# Holding On to a Surface That Is Both Oily and Charged

How does a small helical protein grip a surface where oily side chains (phenylalanine, methionine, leucine, isoleucine) sit among lysines, aspartates and glutamates? Oily groups want to be buried against each other, while charged ones want a partner of opposite sign or water. A good binder has to satisfy both, residue by residue.

The target is an EF-hand domain-containing protein from Patellogastropoda, the true limpets. EF-hands are best known as calcium-binding motifs. The binder is a 94-residue minibinder that uses its long first helix for most contacts, with helix 2 adding a few more. Everything here, structures and outcomes alike, is computed, not measured, so read each effect on binding as a model's prediction.

Target sequence: MGLTPKQKADYEMFFKKADADNSGSLTIHELRNMLNKTLKLKVSDQDVIKMFQGVDKDGDQKVSLEEFLTEMAKIPEQDLQRSDFERAFEAIDTDGSRTLDSKEIQKVFESCGHKVNETQVKQIIQKLDKDGDGKINIDEFLKMFGH

Starting binder: SEEEEEGESEVDRLIREARETMRKFLRAKRNLRILLVLRDEPREFVEVVRGRMEDPEFRRDLRILGLEEEFEKVLDASDEEVREFLKELEKALQ

Predicted structure:
């Protein structure tokens, strides 16, 4: 149950481009930076260290291509989608308030092909809004999409 | 109880359908983001894309994002046109 051939080819391309000096390995820090910059994941150095068990936290330890592919194969598809939903939320929340109002939620549904009226939007928010403030934070947004 | 009725509420249906559509859209974006590692290498980008255009799953992702025609055009584009395409692609995949 590993990567598909296509996924493997993509991650091999990623690794080779990240390994600019062709050393055959990446430090944890280099790997974190490329994961966040190119794949738009939101991982810390600690997240990467945990992902690549047995890697030295001081940054001296390196990750080989084979180790990289092995660990990428273990990441559940749902976890990869979480970063995508976080980026979608940030794109909608242009003022950085960390909440979405009813008009912004309406636009989300319209982008998915659903024209929703104000009553329907209120009902949607009522199902998701734990605080009762009429707005949706990032955690509530993720729950709407199954996270 | 009458909740043995056949289906979900209208609101539950809207949420489920939006979830399915958004997941498909975001998955397609995620799948294409890997190509941005080639943003400064237009020749290699075209060679990779030419190979990927034979994969029906890749084409499906392009159709979901409305990019299939643009990717077909990029195969015959000059290096400068590919560089411009990659700038627009990066914006589209944010």
């Amino acid at each position: 149950m590993g990567l598909t051939p296509k996924q493997k080819a993509d991650y091999e391309m990623f690794f080779k481009k990240a390994d600019a000096d062709n050393s055959g390995s990446l430090t944890i820090h280099e790997l974190r930076n490329m994961l966040n910059k190119t794949l738009k994941l939101k991982v810390s150095d600690q997240d990467v260290i945990k992902m690549f068990q047995g890697v030295d936290k001081d940054g001296d330890q390196k990750v080989s291509l084979e180790e990289f592919l092995t660990e990428m194969a273990k990441i559940p598809e749902q976890d990869l989608q979480r970063s995508d939903f976080e980026r979608a939320f940030e794109a909608i929340d242009t003022d950085g308030s960390r909440t979405l109002d009813s008009k912004e939620i309406q636009k989300v549904f319209e982008s998915c092909g659903h024209k929703v009226n104000e009553t329907q939007v209120k009902q949607i928010i009522q199902k998701l809004d734990k605080d009762g403030d009429g707005k949706i934070n990032i955690d509530e947004f993720l729950k709407m999409f199954g996270h | 109880s009458e909740e043995e009725e056949e289906g979900e509420s209208e609101v539950d249906r809207l949420i489920r359908e939006a979830r399915e559509t958004m997941r498909k859209f975001l998955r397609a974006k995620r799948n294409l983001r890997i190509l941005l590692v080639l943003r400064d290498e237009p020749r290699e980008f075209v060679e990779v894309v030419r190979g990927r255009m034979e994969d029906p799953e890749f084409r499906r992702d392009l159709r979901i994002l409305g990019l299939e025609e643009e990717f077909e055009k990029v195969l015959d584009a000059s290096d400068e046109e590919v560089r411009e395409f990659l700038k627009e692609l990066e914006k589209a995949l944010q």

In each round, one or two swaps are made to the incumbent, the best design so far. Try guessing each outcome before reading on.

## Helix 2 beside target Asp10

What happens when Arg52, on binder helix 2, becomes histidine (R52H)? The prediction comes out level, and the incumbent stays. Arg52 forms a salt bridge with target Asp10. His52 keeps a hydrogen bond to that aspartate and also rests against target Lys6. Perhaps one polar link simply stands in for another.

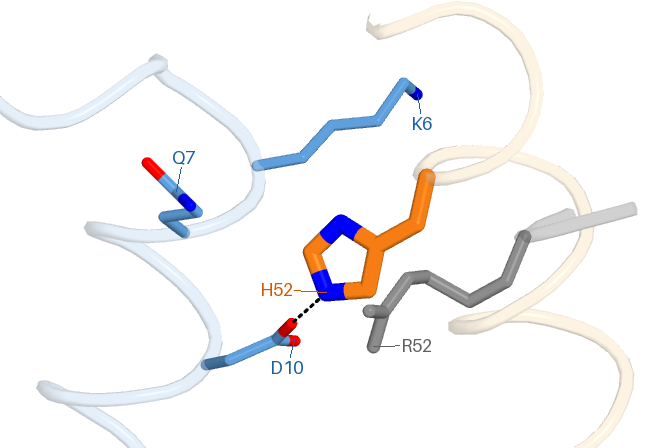
Close-up of R52H, with the old side chain in gray, the new one in orange, and target residues Lys6, Gln7 and Asp10 in blue. Each close-up shows one of several predicted models, with close polar atoms joined by dashes; some don't hold up in repeat predictions, and the text doesn't count them.

## Helix 1 beside target His114

Does Glu17, on helix 1, need its charge, or will serine do (E17S)? The two designs are predicted to be about equal, so the incumbent is kept. Glu17 lies against target His114. Ser17 does too, and adds a hydrogen bond to it. The charge has no salt-bridge partner here, which may be why losing it costs little.

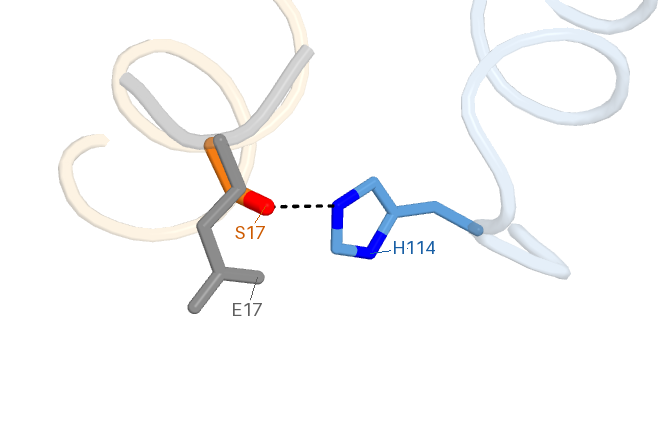
Close-up of E17S beside target His114.

What if the same position turns oily while Val37, further along helix 1, gains an aromatic ring (E17L + V37Y)? Again there is no clear change in the prediction, and neither swap is carried forward. Leu17 still touches target His114. Val37 touches target Met13, Lys17 and Thr38, while Tyr37 keeps Lys17 and exchanges the other two for Phe14. With oily contact both lost and gained, a near-tie is plausible, though the pair hides each swap's own effect.

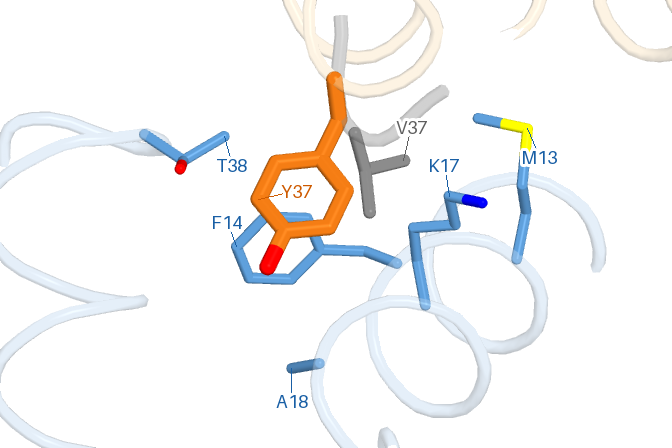
Close-up of V37Y, with target residues Met13, Phe14, Lys17, Ala18 and Thr38.

## Around target Phe85 and Phe145

Can histidine replace both Arg19 and Phe25 on helix 1 (R19H + F25H)? The modelled interface improves, and this pair becomes the new incumbent. Arg19 hydrogen-bonds to the backbone of target Met144 and lies against Phe145. His19 stays on Phe145, bonds to its backbone, and reaches Phe85 as well. An aromatic ring among phenylalanines is a reasonable fit. Position 25 has no lasting contact before or after, so the contacts don't show what F25H contributes, and the gain belongs to the pair.

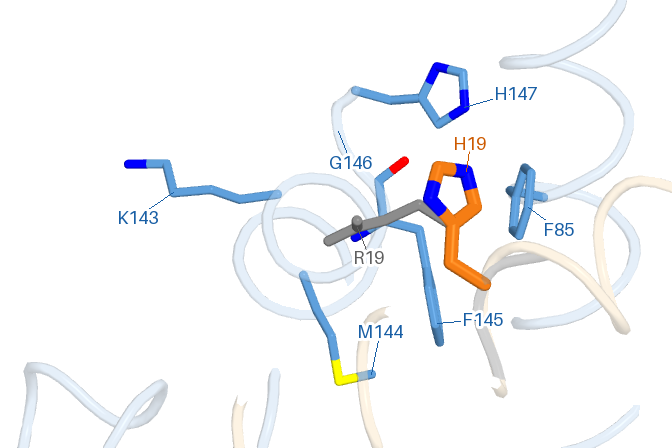
Close-up of R19H, with target residues Phe85, Lys143, Met144, Phe145, Gly146 and His147.

Is the long side chain of Arg23, one helical turn further on, worth keeping, or is serine enough (R23S)? The serine version comes out ahead in the prediction and is carried forward. Arg23 lies against target Phe85, whereas Ser23 only grazes it. Nearby, binder Ile15 regains target Ile124 and Val11 picks up Lys127, although Leu14 lets go of Phe109 and His114. The likely lesson is about size: less bulk here may let the neighbors settle better.

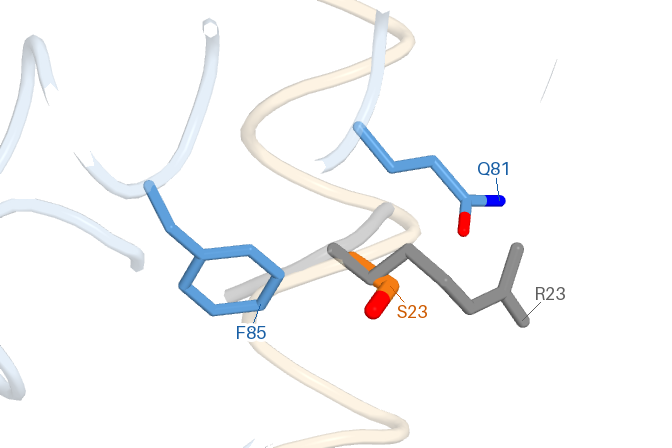
Close-up of R23S, with target residues Gln81 and Phe85.

## The middle of helix 1

How do two larger changes fare together, leucine to methionine at 14 and arginine to tyrosine at 30 (L14M + R30Y)? The modelled interface deteriorates, and the incumbent stands. Arg30 forms salt bridges with target Glu77 and Asp84. Tyr30 has no charge to offer them, keeping only Leu80 and a hydrogen bond to target Tyr11. Met14 holds on to target Gln120 but swaps Ile124 for Gln123. The lost charge pairing is a plausible cause, but L14M could share the blame.

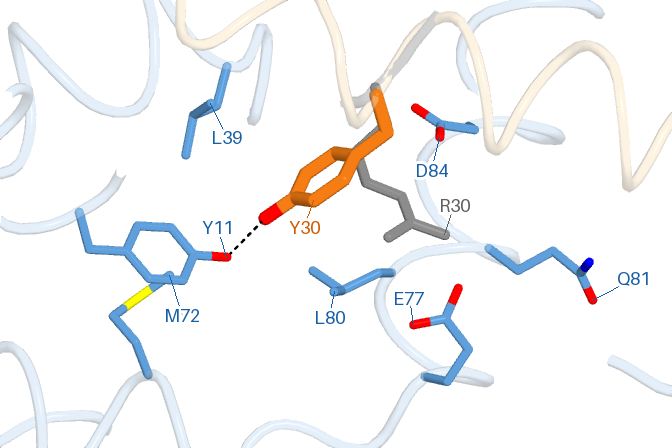
Close-up of R30Y, with target residues Tyr11, Leu39, Met72, Glu77, Leu80, Gln81 and Asp84.

What if Ala18 grows to valine while His19 returns to arginine (A18V + H19R)? This pair falls behind in the prediction and is dropped. Val18 keeps Ala18's contacts with target His114 and Phe145 and adds Phe109. Arg19 regains the bond to Met144's backbone but loses Phe85, and binder Ile15 parts from Phe145. Losing the aromatic ring at 19 may matter, but the round can't separate the two swaps.

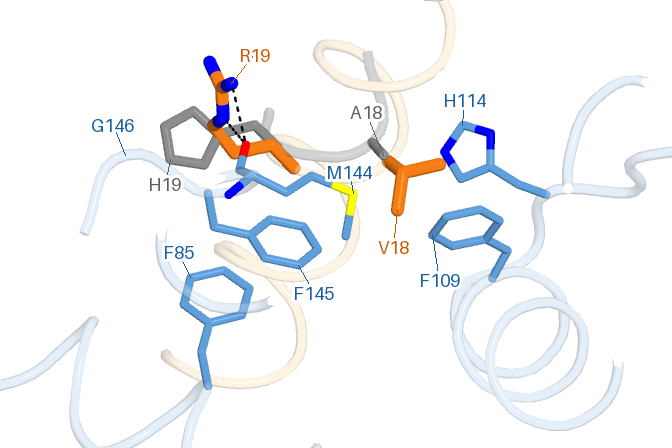
Close-up of A18V and H19R, with target residues Phe85, Phe109, His114, Met144, Phe145 and Gly146.

Would asparagine, polar but uncharged, suit position 17 (E17N)? It ranks about even with the glutamate, which therefore remains. In the current incumbent Glu17 makes only light contact with target His114, and Asn17 does the same. With so little contact at stake, a tie is unsurprising.

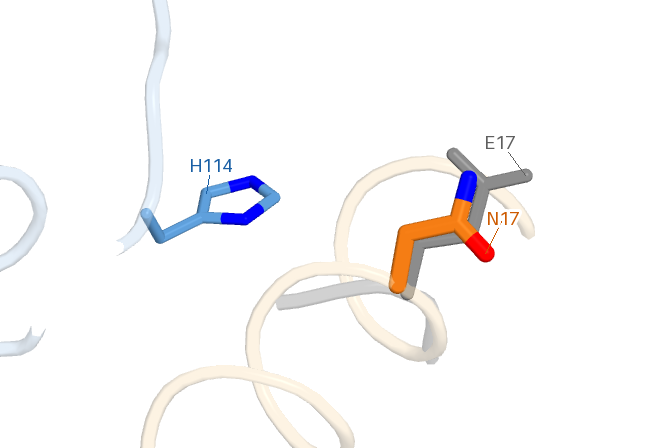
Close-up of E17N beside target His114.

Can Leu14 turn polar while Ser23 shrinks to glycine (L14Q + S23G)? The prediction is a draw, and the incumbent is unchanged. Leu14 touches target Gln120 and Ile124; Gln14 keeps only the first. Gly23 grazes Phe85 just as serine does. Losing an oily contact might be expected to hurt, and the contacts don't explain why it doesn't show.

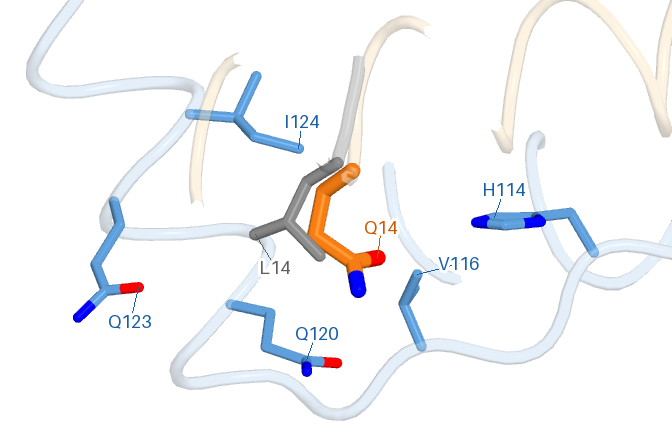
Close-up of L14Q, with target residues His114, Val116, Gln120, Gln123 and Ile124.

## The oily face of helix 1

What follows when Ile15 becomes phenylalanine and Ile34 becomes lysine (I15F + I34K)? The result is worse in the prediction, and both swaps are discarded. Phe15 keeps target Ile124, Met144 and Phe145 and adds Phe109. Ile34 sits among target Asp10, Met13, Phe14 and Leu39, but Lys34 keeps only Asp10 and gains Tyr11. Putting a charge where oily contacts were is a likely cost, though I15F isn't cleared.

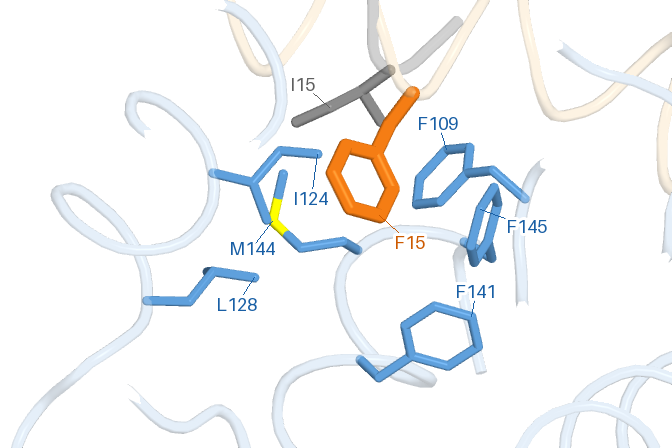
Close-up of I15F, with target residues Phe109, Ile124, Leu128, Phe141, Met144 and Phe145.

Met22 is already surrounded by oily groups, so would a phenylalanine fill the space better (M22F)? The modelled interface deteriorates sharply, and methionine stays. Phe22 keeps target Phe85, Val108, Cys112 and Phe145, and even adds Ala88 and Phe141, while losing Phe109. Meanwhile, binder Ile15 and Ala18 both lose Phe145. The bulkier ring may be crowding its neighbors out.

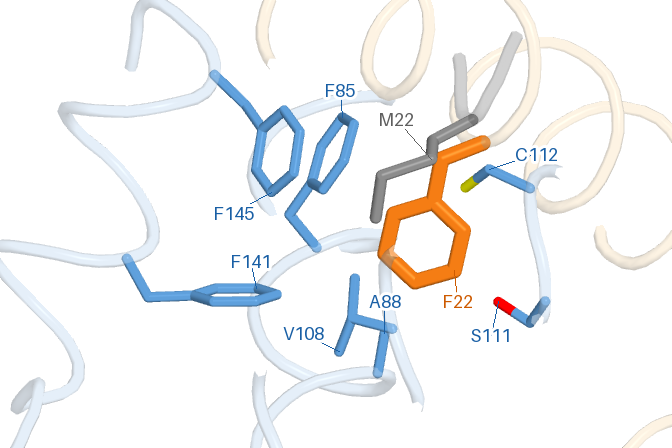
Close-up of M22F, with target residues Phe85, Ala88, Val108, Ser111, Cys112, Phe141 and Phe145.

Does Leu26 tolerate methionine when His19 also goes back to arginine (H19R + L26M)? The pair comes out behind, so the incumbent holds. Met26 keeps target Asp84, Phe85 and Cys112 but loses Ala88. Arg19 again gives up Phe85, and His25 loses a hydrogen bond to the backbone of Ser111. Less contact around these oily residues fits the result, but the blame stays shared.

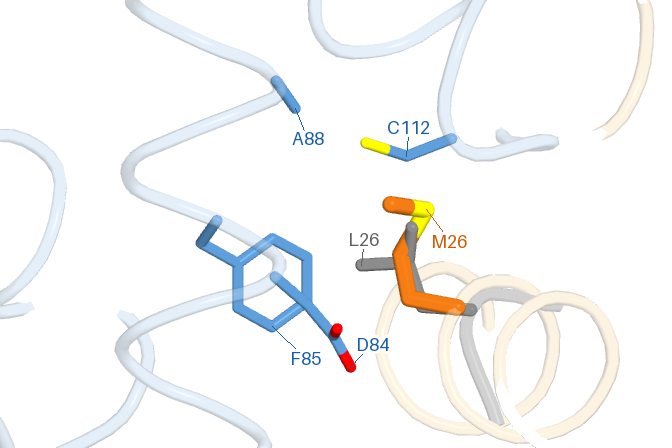
Close-up of L26M, with target residues Asp84, Phe85, Ala88 and Cys112.

## Toward the target's lysines, and back to Phe85

Can a tryptophan replace a charge near the target's lysines, alongside a polar change at Leu35 (L35T + E44W)? The designs are predicted to be roughly equivalent, and neither swap is adopted. Glu44, on helix 2, forms a salt bridge with target Lys17. Trp44 lies across Lys16 and Lys17 instead, while binder Asp40 takes up the salt bridge. That replacement may balance the loss. Position 35 has little to do with the target either way.

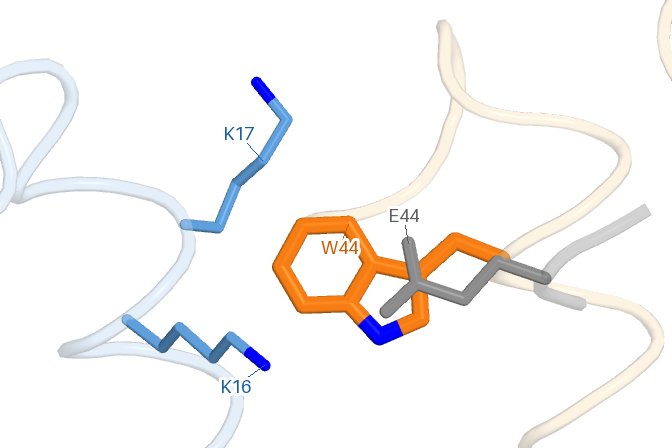
Close-up of E44W, with target residues Lys16 and Lys17.

Arg33 sits close to target Arg87, so should its charge be reversed (R33D)? The prediction barely moves, and arginine remains. Asp33 turns the repulsion into a salt bridge with Arg87, but it gives up contact with target Lys40, and binder Ile34 loses Leu39. Those losses may offset the better charge match.

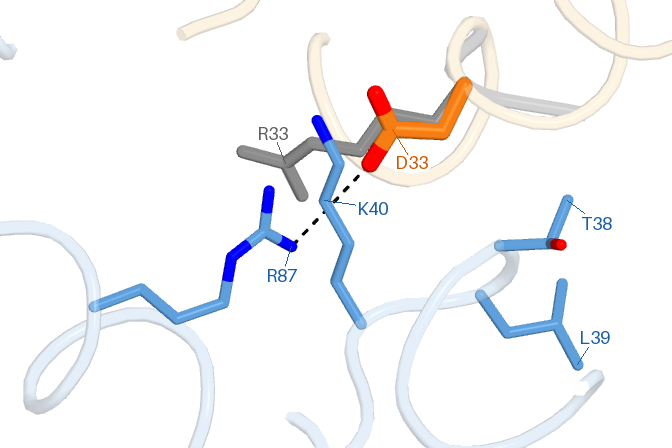
Close-up of R33D, with target residues Thr38, Leu39, Lys40 and Arg87.

Would an oily valine at 23 make more of target Phe85 than serine does (S23V)? It comes out behind in the prediction, and serine is kept. Val23 does gain firm contact with Phe85 and Gln81. Elsewhere, though, Val11 loses Lys127, Ile15 loses Ile124 and Ala18 loses Phe145. As with arginine, extra size at this position seems to disturb more than it adds.

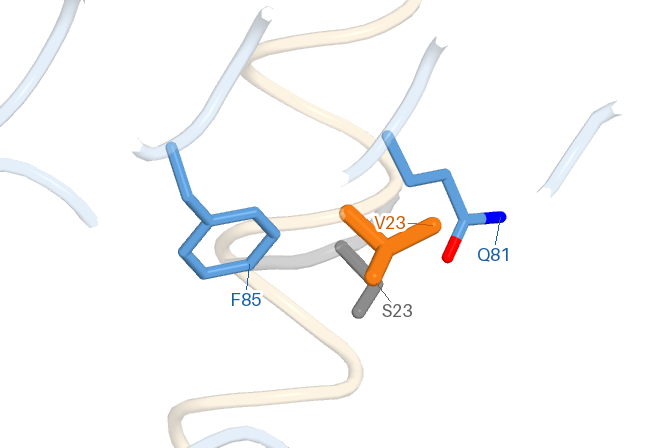
Close-up of S23V, with target residues Gln81 and Phe85.

## The whole complex

The overall best is the design carrying R19H, F25H and R23S, predicted to be far better than the start. In its final model, His25 hydrogen-bonds to the backbone of target Ser111 and touches Cys112 and Gly113.

Final binder: SEEEEEGESEVDRLIREAHETMSKHLRAKRNLRILLVLRDEPREFVEVVRGRMEDPEFRRDLRILGLEEEFEKVLDASDEEVREFLKELEKALQ

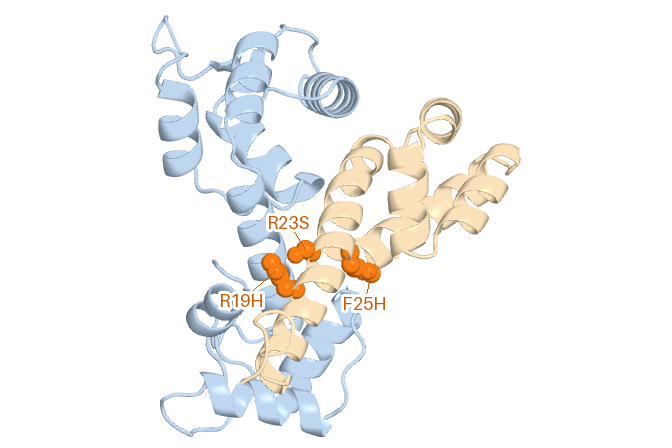
The whole final complex, with the target in pale blue, the binder in pale orange, and the side chains that differ from the start as orange spheres.

## What this target wants from a binder

The predictions favor an oily stripe along helix 1: Ile15, Met22, Leu26, Ile34 and Val37 against the target's phenylalanines, methionines and their neighbors. Met22 has the clearest support, since phenylalanine alone does great harm there. The case for Ile34 and Leu26 is weaker, because their swaps were tested in pairs.

Position 23 wants something small. Arginine and valine both rank below serine, and glycine seems tolerable. Position 19 appears to prefer histidine to arginine in three separate rounds, but always with another swap alongside.

Charge helps where it has a partner. Arg30 faces target Glu77 and Asp84, and is probably worth keeping. Positions 17, 33 and 52 accept the changes tried, leaving room for other design goals.

Above all, avoid judging a swap by its own contacts alone. Phe22 and Val23 both gain target contacts, yet both fall behind as their neighbors lose theirs.